The target is a viral A-type inclusion protein from Spirosoma, possibly a single domain of it.

Target sequence: MKLTRNTLFSLSLLVAVSFACGSKKEDAKTEETATTADPVKQLEEQVMAQHDSSMNLMGDIAKLKKQVNAKAAGAATGKVLVDSLTTADDAMMNWMNQYNGDTLGKLDQAKALEYLNSQKKSIDAVQMRMKKSIADASQYVK

Starting antibody Fv, numbered sequentially along each chain: VH: EVQLVESGGGLVQPGGSLRLSCAASGFTIYSSRMHWVRQAPGKGLEWVGWIFPDIGLSDYADSVKGRFTISADTSKNTAYLQMNSLRAEDTAVYYCARLDARSAYWGQGTLVTVSS VL: DIQMTQSPSSLSASVGDRVTITCRASQDVYKMLAWYQQKPGKAPKLLIYSASSLQSGVPSRFSGSGSGTDFTLTISSLQPEDFATYYCQQNFFSPRTFGQGTKVEIK

Predicted starting complex, target first:
Amino acid sequence: MKLTRNTLFSLSLLVAVSFACGSKKEDAKTEETATTADPVKQLEEQVMAQHDSSMNLMGDIAKLKKQVNAKAAGAATGKVLVDSLTTADDAMMNWMNQYNGDTLGKLDQAKALEYLNSQKKSIDAVQMRMKKSIADASQYVK
Amino acid sequence: EVQLVESGGGLVQPGGSLRLSCAASGFTIYSSRMHWVRQAPGKGLEWVGWIFPDIGLSDYADSVKGRFTISADTSKNTAYLQMNSLRAEDTAVYYCARLDARSAYWGQGTLVTVSS
Amino acid sequence: DIQMTQSPSSLSASVGDRVTITCRASQDVYKMLAWYQQKPGKAPKLLIYSASSLQSGVPSRFSGSGSGTDFTLTISSLQPEDFATYYCQQNFFSPRTFGQGTKVEIK
Repeated sequence: MKLTRNTLFSLSLLVAVSFACGSKKEDAKTEETATTADPVKQLEEQVMAQHDSSMNLMGDIAKLKKQVNAKAAGAATGKVLVDSLTTADDAMMNWMNQYNGDTLGKLDQAKALEYLNSQKKSIDAVQMRMKKSIADASQYVK
Repeated sequence: EVQLVESGGGLVQPGGSLRLSCAASGFTIYSSRMHWVRQAPGKGLEWVGWIFPDIGLSDYADSVKGRFTISADTSKNTAYLQMNSLRAEDTAVYYCARLDARSAYWGQGTLVTVSS
Repeated sequence: DIQMTQSPSSLSASVGDRVTITCRASQDVYKMLAWYQQKPGKAPKLLIYSASSLQSGVPSRFSGSGSGTDFTLTISSLQPEDFATYYCQQNFFSPRTFGQGTKVEIK
């Protein structure tokens, strides 16, 4: 299975549709099974929440790259910080490229949870890398 | 239950200073992006700035940059907006907010009036 | 900085009307676009996040669409409680820019 930038954007769109379907199941929330018995949906929601919050950080990375370059004027410290920000951005793009929400419907519950737990750990690590690179660059430019 | 309570609004002369507080409960501001948004009487919403203590980042609208400073005291779970060199155009209701990618929580707002 | 332009700035409508409000970003903000409703004397209320996702507790007559630079909020059948001012906000770039607002008034 191969992910591309175009597939990744389609995957992000499918994730939004999945949350819309979750909203419809929310209309049936008078049924206890909808709120307590769907651990795959709950975990997928957590993974997508981390994806969305990490997208918020990509905008910060883009702005900080410009600010670091402007302050550093080519100095080595600035290059290290820009490289760290770039590596974090690439990690996020790589995570999005490899995530495959389409295959969740083809997996039994145990395999779906295993996949989502692995993806949750991966996106959490990516976000920590993004936050670290942002914090270091932020300290430099302030 | 998430709650945000602003305080510190009032009347101040042009060129004066004022400090607003935003007391948060039901979550920790350390791991949240905390925003200030203002609304002048009869006008639209204007984003003022934010602080994200976890990553040590803050940012400001051009209209307030250099005059306003956002800070956080995570031990008191409180964010602050320090407003210096106040101008008449800074007159507004000031909201603090936690604005996540998928949710939003707002305080009730506090009025700041800058008048001679 | 990103400019967010709403259209129209105001409109008059009757209960039952279909209302459409547009929002244009000066740069690509992907799907990182929120819609807020605000009534006089109240804090804004989030209606739509990520361009098209309906917030919990918001009636299904509200819907959002778009990506990139062009976004739309639709109210399929206007109700008396929907007379308010509506704001878009992009939350990809800093500053997190609001549109100037669209006031929806009873005709």

All structures and effects on binding described here are computed, not measured.

VH F52A shortens a CDR-H2 side chain that rests against target K131. The predicted effect is strongly negative, and the mutant cannot be placed on the target with confidence. Alanine probably leaves a gap where the ring supported the hydrocarbon stem of the lysine. The starting design remains the current lead.

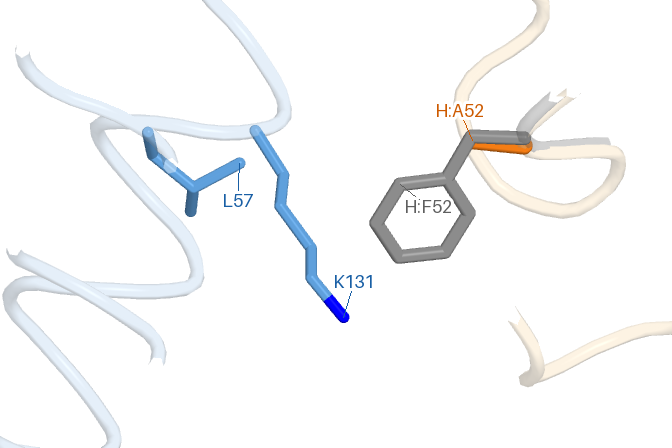
VH F52A laid onto the earlier pose near target L57 and K131, with the old side chain gray, the new one orange and target residues blue. Each close-up shows one of several predicted models, with close polar atoms joined by dashes; the text follows the consensus of the predictions, so the two can differ.

VL K31Y in CDR-L1 and VL L54P in CDR-L2 replace two residues with no steady target contact. Together they are predicted to strengthen binding, and both enter the current lead. In a shifted pose, VL Y31 hydrogen-bonds to target H51 and D52 and lies against H51 and M55, while VH R102 reaches target M48. VL P54 makes no steady contact. Tyrosine's ring and hydroxyl suit this mixed polar and nonpolar patch, making it the likelier contributor, though the two mutations are not tested apart.

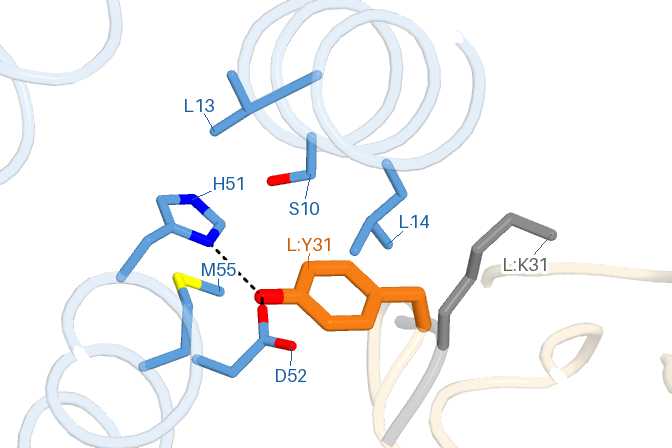
VL K31Y with target residues including H51, D52 and M55.

In CDR-L3, VL N91S alters a residue that grazes target N56, and VL F92P removes a ring lying on target M58 and G59. The result is a large predicted loss. VL S91 hydrogen-bonds to target N56 and VL P92 forms a backbone hydrogen bond with target G59, but the pose moves and VL Y31 loses target H51. The new bonds apparently cannot repay the lost aromatic contacts.

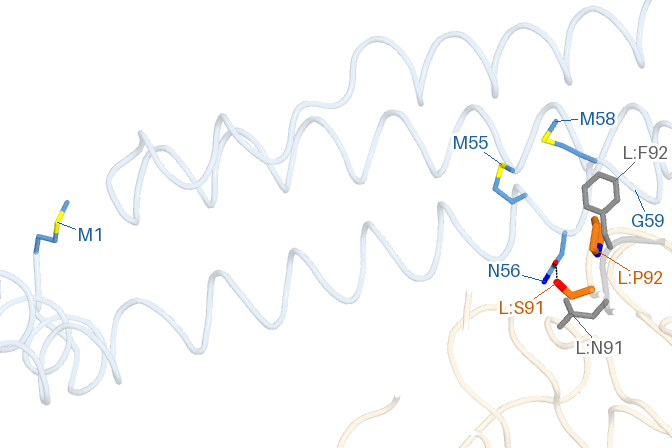
VL N91S and F92P with target residues including M55, N56, M58 and G59.

VH R33Y and VH R102T exchange two arginines. The first, in CDR-H1, forms a salt bridge with target D60. The second, in CDR-H3, bridges to target D52, hydrogen-bonds to the E45 backbone and leans on M48 and A49. This mutant is expected to be a much weaker binder. No reliable pose emerges, plausibly because neutral side chains leave both aspartates without their charged partners.

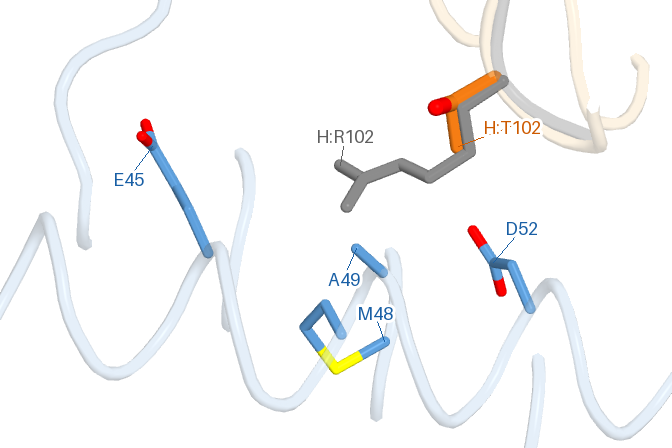
VH R102T laid onto the earlier pose beside target E45, M48, A49 and D52.

VH R102K keeps the positive charge facing target D52, while VL N91P changes the residue skimming target N56. The pair is predicted to diminish binding sharply, and its placement is uncertain. Lysine lacks arginine's broad hydrogen-bonding group, and proline may distort CDR-L3, so either could be responsible.

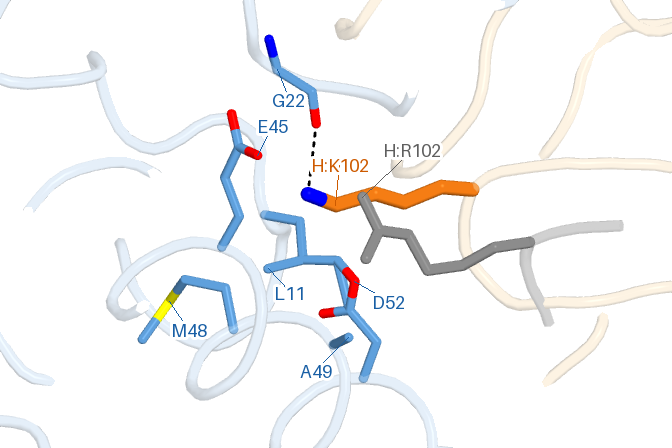
VH R102K with target residues including E45, M48, A49 and D52.

VH A101L enlarges a CDR-H3 residue sitting against target D52, and VL S50N enlarges a CDR-L2 residue that only brushes it. The predicted effect is negative. VH L101 touches target D52 and N56, and VL R96 gains a hydrogen bond to N56. However, VH R102 comes away from target M48 and A49, and VL M32 from target N56. The added bulk may push neighboring residues out of place.

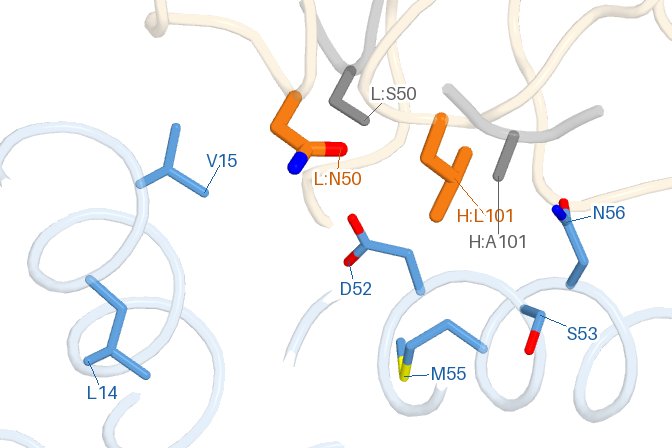
VL S50N and VH A101L with target residues including D52, S53, M55 and N56.

VH F52K replaces the ring that now lightly touches target L57 and K131, and VH D59E lengthens the salt-bridge partner of target K63. Binding is predicted to weaken greatly, with no dependable pose. A lysine beside target K131 could be repelled, and the loss of phenylalanine is already costly alone, so little can be inferred about the glutamate.

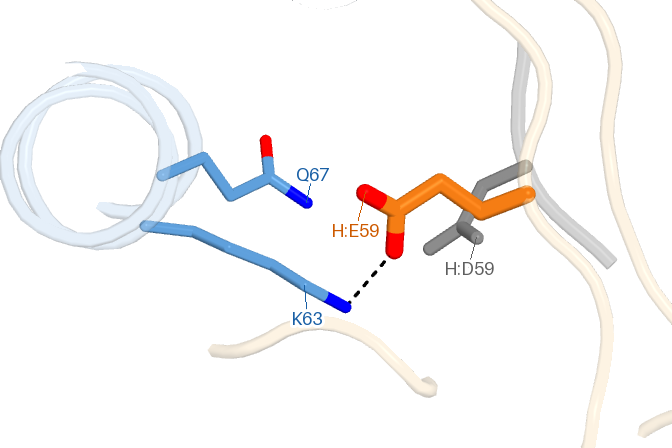
VH D59E with target K63 and Q67.

VH S31D changes a CDR-H1 residue with no steady contact, and VH W50M replaces a CDR-H2 tryptophan at the fringe of target D60. The combination is predicted to boost binding and is carried into the current lead. Neither new residue steadily touches the target. As the pose adjusts, VL F92 gains target M55 and VH L57 loses target L64. The contacts do not clearly explain the gain, which may be indirect.

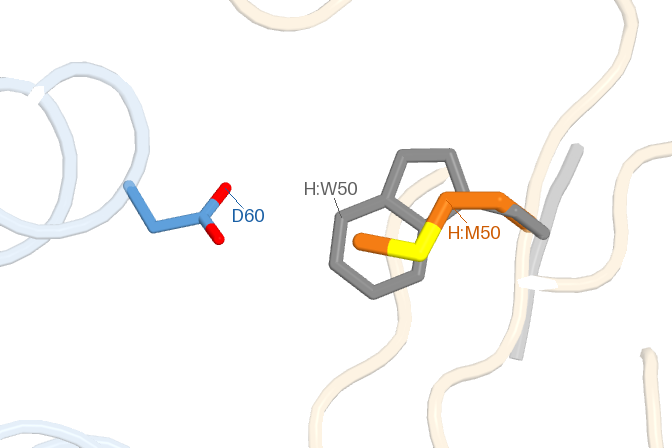
VH W50M with target D60.

VH M50W restores tryptophan in place of the noncontacting methionine, while VH F52L puts leucine where the ring grazes target L57 and K131. The outcome is a predicted loss. Both new residues merely brush target D60, and the shifted pose loses backbone hydrogen bonds from VL N91 to target N56 and from VL S94 to target K63. Changes in CDR-H2 thus seem able to unsettle contacts made by the other chain.

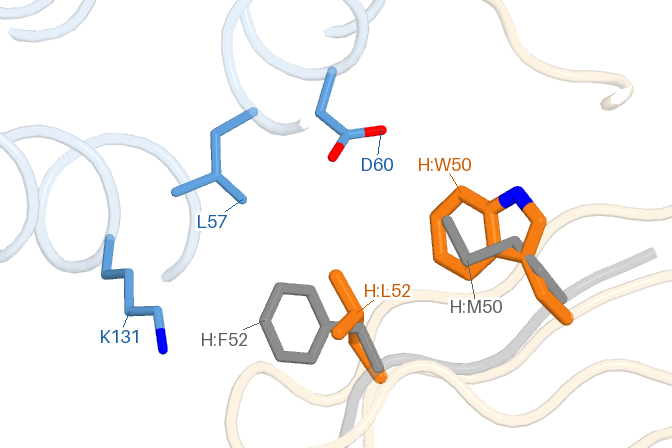
VH M50W and F52L with target L57, D60 and K131.

VH G56D alters a glycine whose backbone hydrogen-bonds to target S138 and K142, and VH L57G strips a side chain from target D60 and I134. A far weaker binder is expected, and no convincing pose is found. Aspartate may disfavor a turn that glycine allows, while removing leucine sacrifices nonpolar contact.

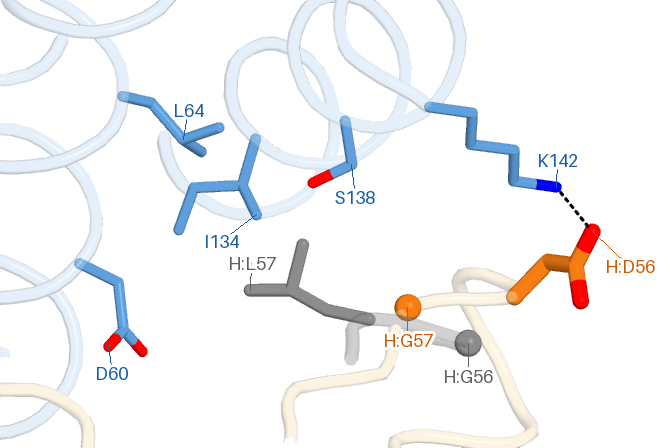
VH G56D and L57G with target D60, L64, I134, S138 and K142.

VH I55Y enlarges a CDR-H2 residue nestled against target K131 and I134, and VH D100T neutralizes a CDR-H3 residue in faint contact with target N56. The predicted loss is large. VH Y55 keeps both partners and adds target L57, VH T100 has no steady contact, and VH R33 gains a hydrogen bond to the target N56 backbone as the pose moves. These contacts do not account for the loss, although the aspartate might help shape its loop.

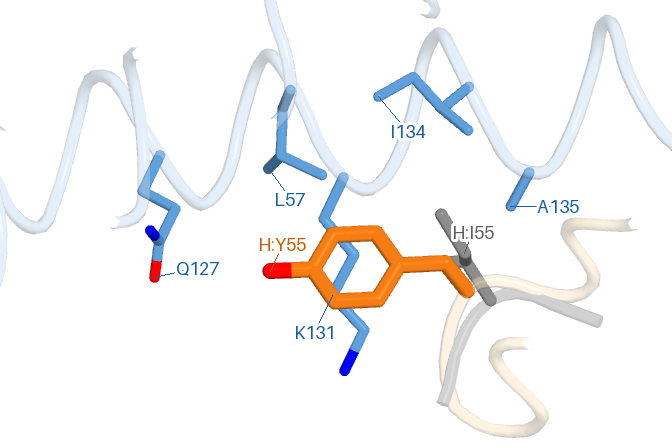
VH I55Y with target L57, Q127, K131, I134 and A135.

VL Y31S removes the ring and its hydroxyl from target L3, H51, D52 and M55, while VL S94G changes a CDR-L3 residue whose backbone bonds to target K63. The predicted effect is severely negative, leaving the pose unresolved. Serine is probably too short to span the tyrosine's patch, and glycine may also loosen CDR-L3.

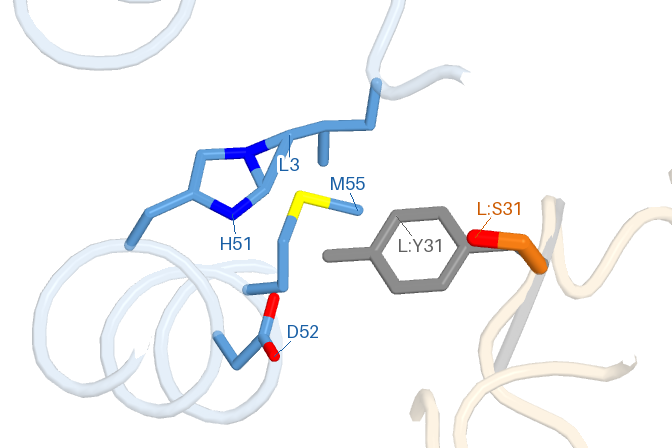
VL Y31S laid onto the earlier pose beside target L3, H51, D52 and M55.

VL S50Y adds bulk at the edge of target D52, and VL F92R replaces the ring covering target M55, M58 and G59. This mutant is predicted to weaken binding substantially and has no trustworthy pose. A charged group is a poor match for the methionine surface, and tyrosine may crowd the region around target D52.

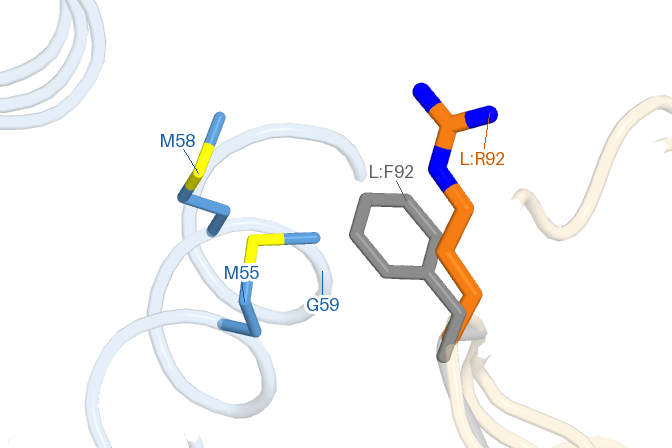
VL F92R laid onto the earlier pose beside target M55, M58 and G59.

VL P95S replaces a CDR-L3 proline in marginal contact with target K63. It yields a predicted gain and joins the current lead. The serine has no steady contact, but the pose shifts so that VL R96 and the VL F92 backbone hydrogen-bond to target N56, and VH D54 presses against target K131. In exchange, VL S94 loses its bond to target K63, and VH R102 loses its bond to target E45 and its close packing with D52, though that salt bridge remains. Releasing the proline's constraint probably lets the loop settle around target N56.

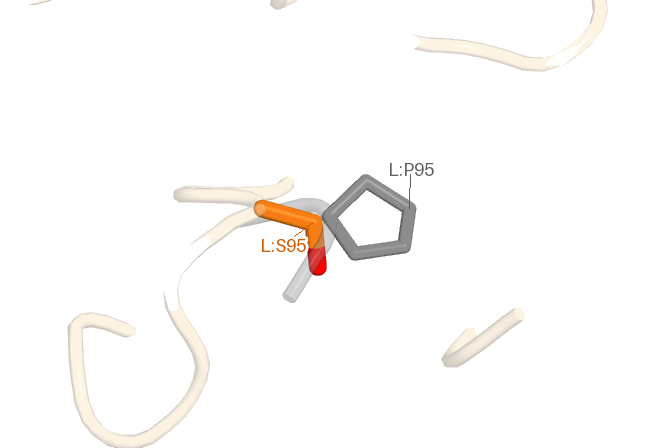
VL P95S, with the previous binder laid onto the new pose and no target residue near enough to draw.

VH L57G takes away the leucine now resting on target D60, and VL F93M replaces a CDR-L3 ring lying over target G59. The pair is predicted to diminish binding greatly. VL M93 still covers target G59, whereas VH G57 makes no steady contact. This points toward the missing leucine, without clearing the methionine.

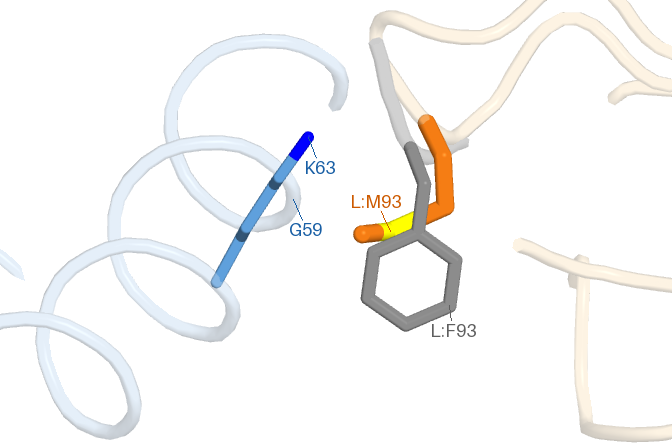
VL F93M with target G59 and K63.

VH L57P changes that same leucine against target D60, this time alone. The mutant is expected to be a much weaker binder. The proline touches target I134 instead, and VH D54 loses its packing against target K131, although VH R102 gains a salt bridge to target E45 and closer contact with D52. Like glycine, proline lacks leucine's reach and may alter the shape of CDR-H2.

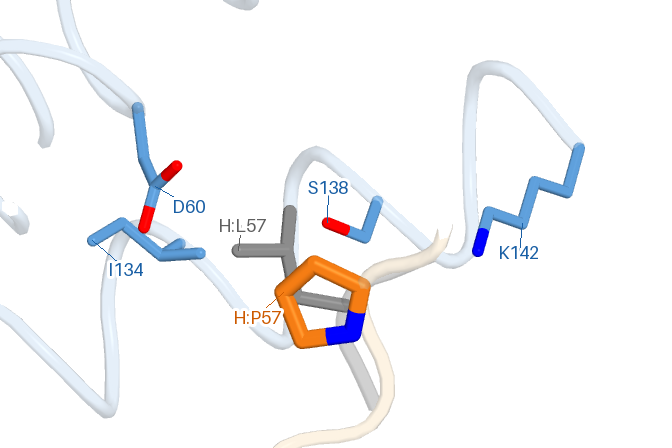
VH L57P with target D60, I134, S138 and K142.

The best design overall carries VH S31D and W50M with VL K31Y, L54P and P95S. It has a confidently modelled interface and is expected to be a much stronger binder than the starting Fv.

Final sequence: VH: EVQLVESGGGLVQPGGSLRLSCAASGFTIYDSRMHWVRQAPGKGLEWVGMIFPDIGLSDYADSVKGRFTISADTSKNTAYLQMNSLRAEDTAVYYCARLDARSAYWGQGTLVTVSS VL: DIQMTQSPSSLSASVGDRVTITCRASQDVYYMLAWYQQKPGKAPKLLIYSASSPQSGVPSRFSGSGSGTDFTLTISSLQPEDFATYYCQQNFFSSRTFGQGTKVEIK

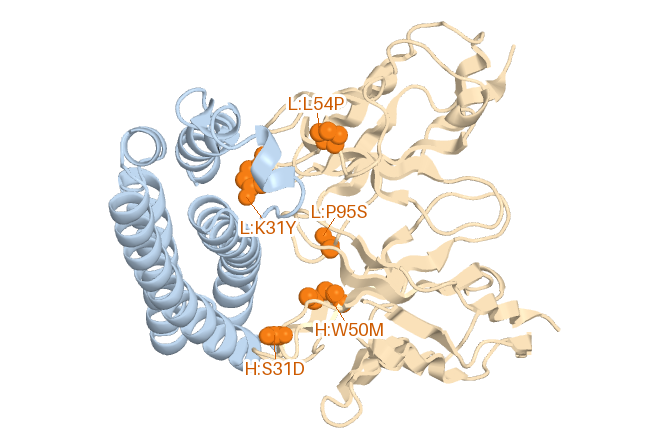
The final complex, with the target pale blue, the binder pale orange and side chains that differ from the start as orange spheres.

The predictions favor a binder that covers the helical face from target H51 to K63 and also reaches K131 and I134. Aromatic side chains suit the patch formed by target H51, M55, M58 and G59, with tyrosine at VL 31 and phenylalanine at VL 92 and 93. Target N56 takes hydrogen bonds from the CDR-L3 backbone and VL R96, in an arrangement favored by serine over proline at VL 95.

Complementary charges surround this patch: VH R33 and R102 meet target D60 and D52, while VH D54 and D59 meet target K131 and K63. The models also prefer CDR-H2 to keep F52, I55 and L57, with the clearest evidence for F52 and L57, which are each mutated alone. Paired mutations argue more tentatively against replacing the two VH arginines, adding bulk near target D52 or placing charge on the methionines. An extra contact is not enough for a predicted gain, especially when it displaces established ones.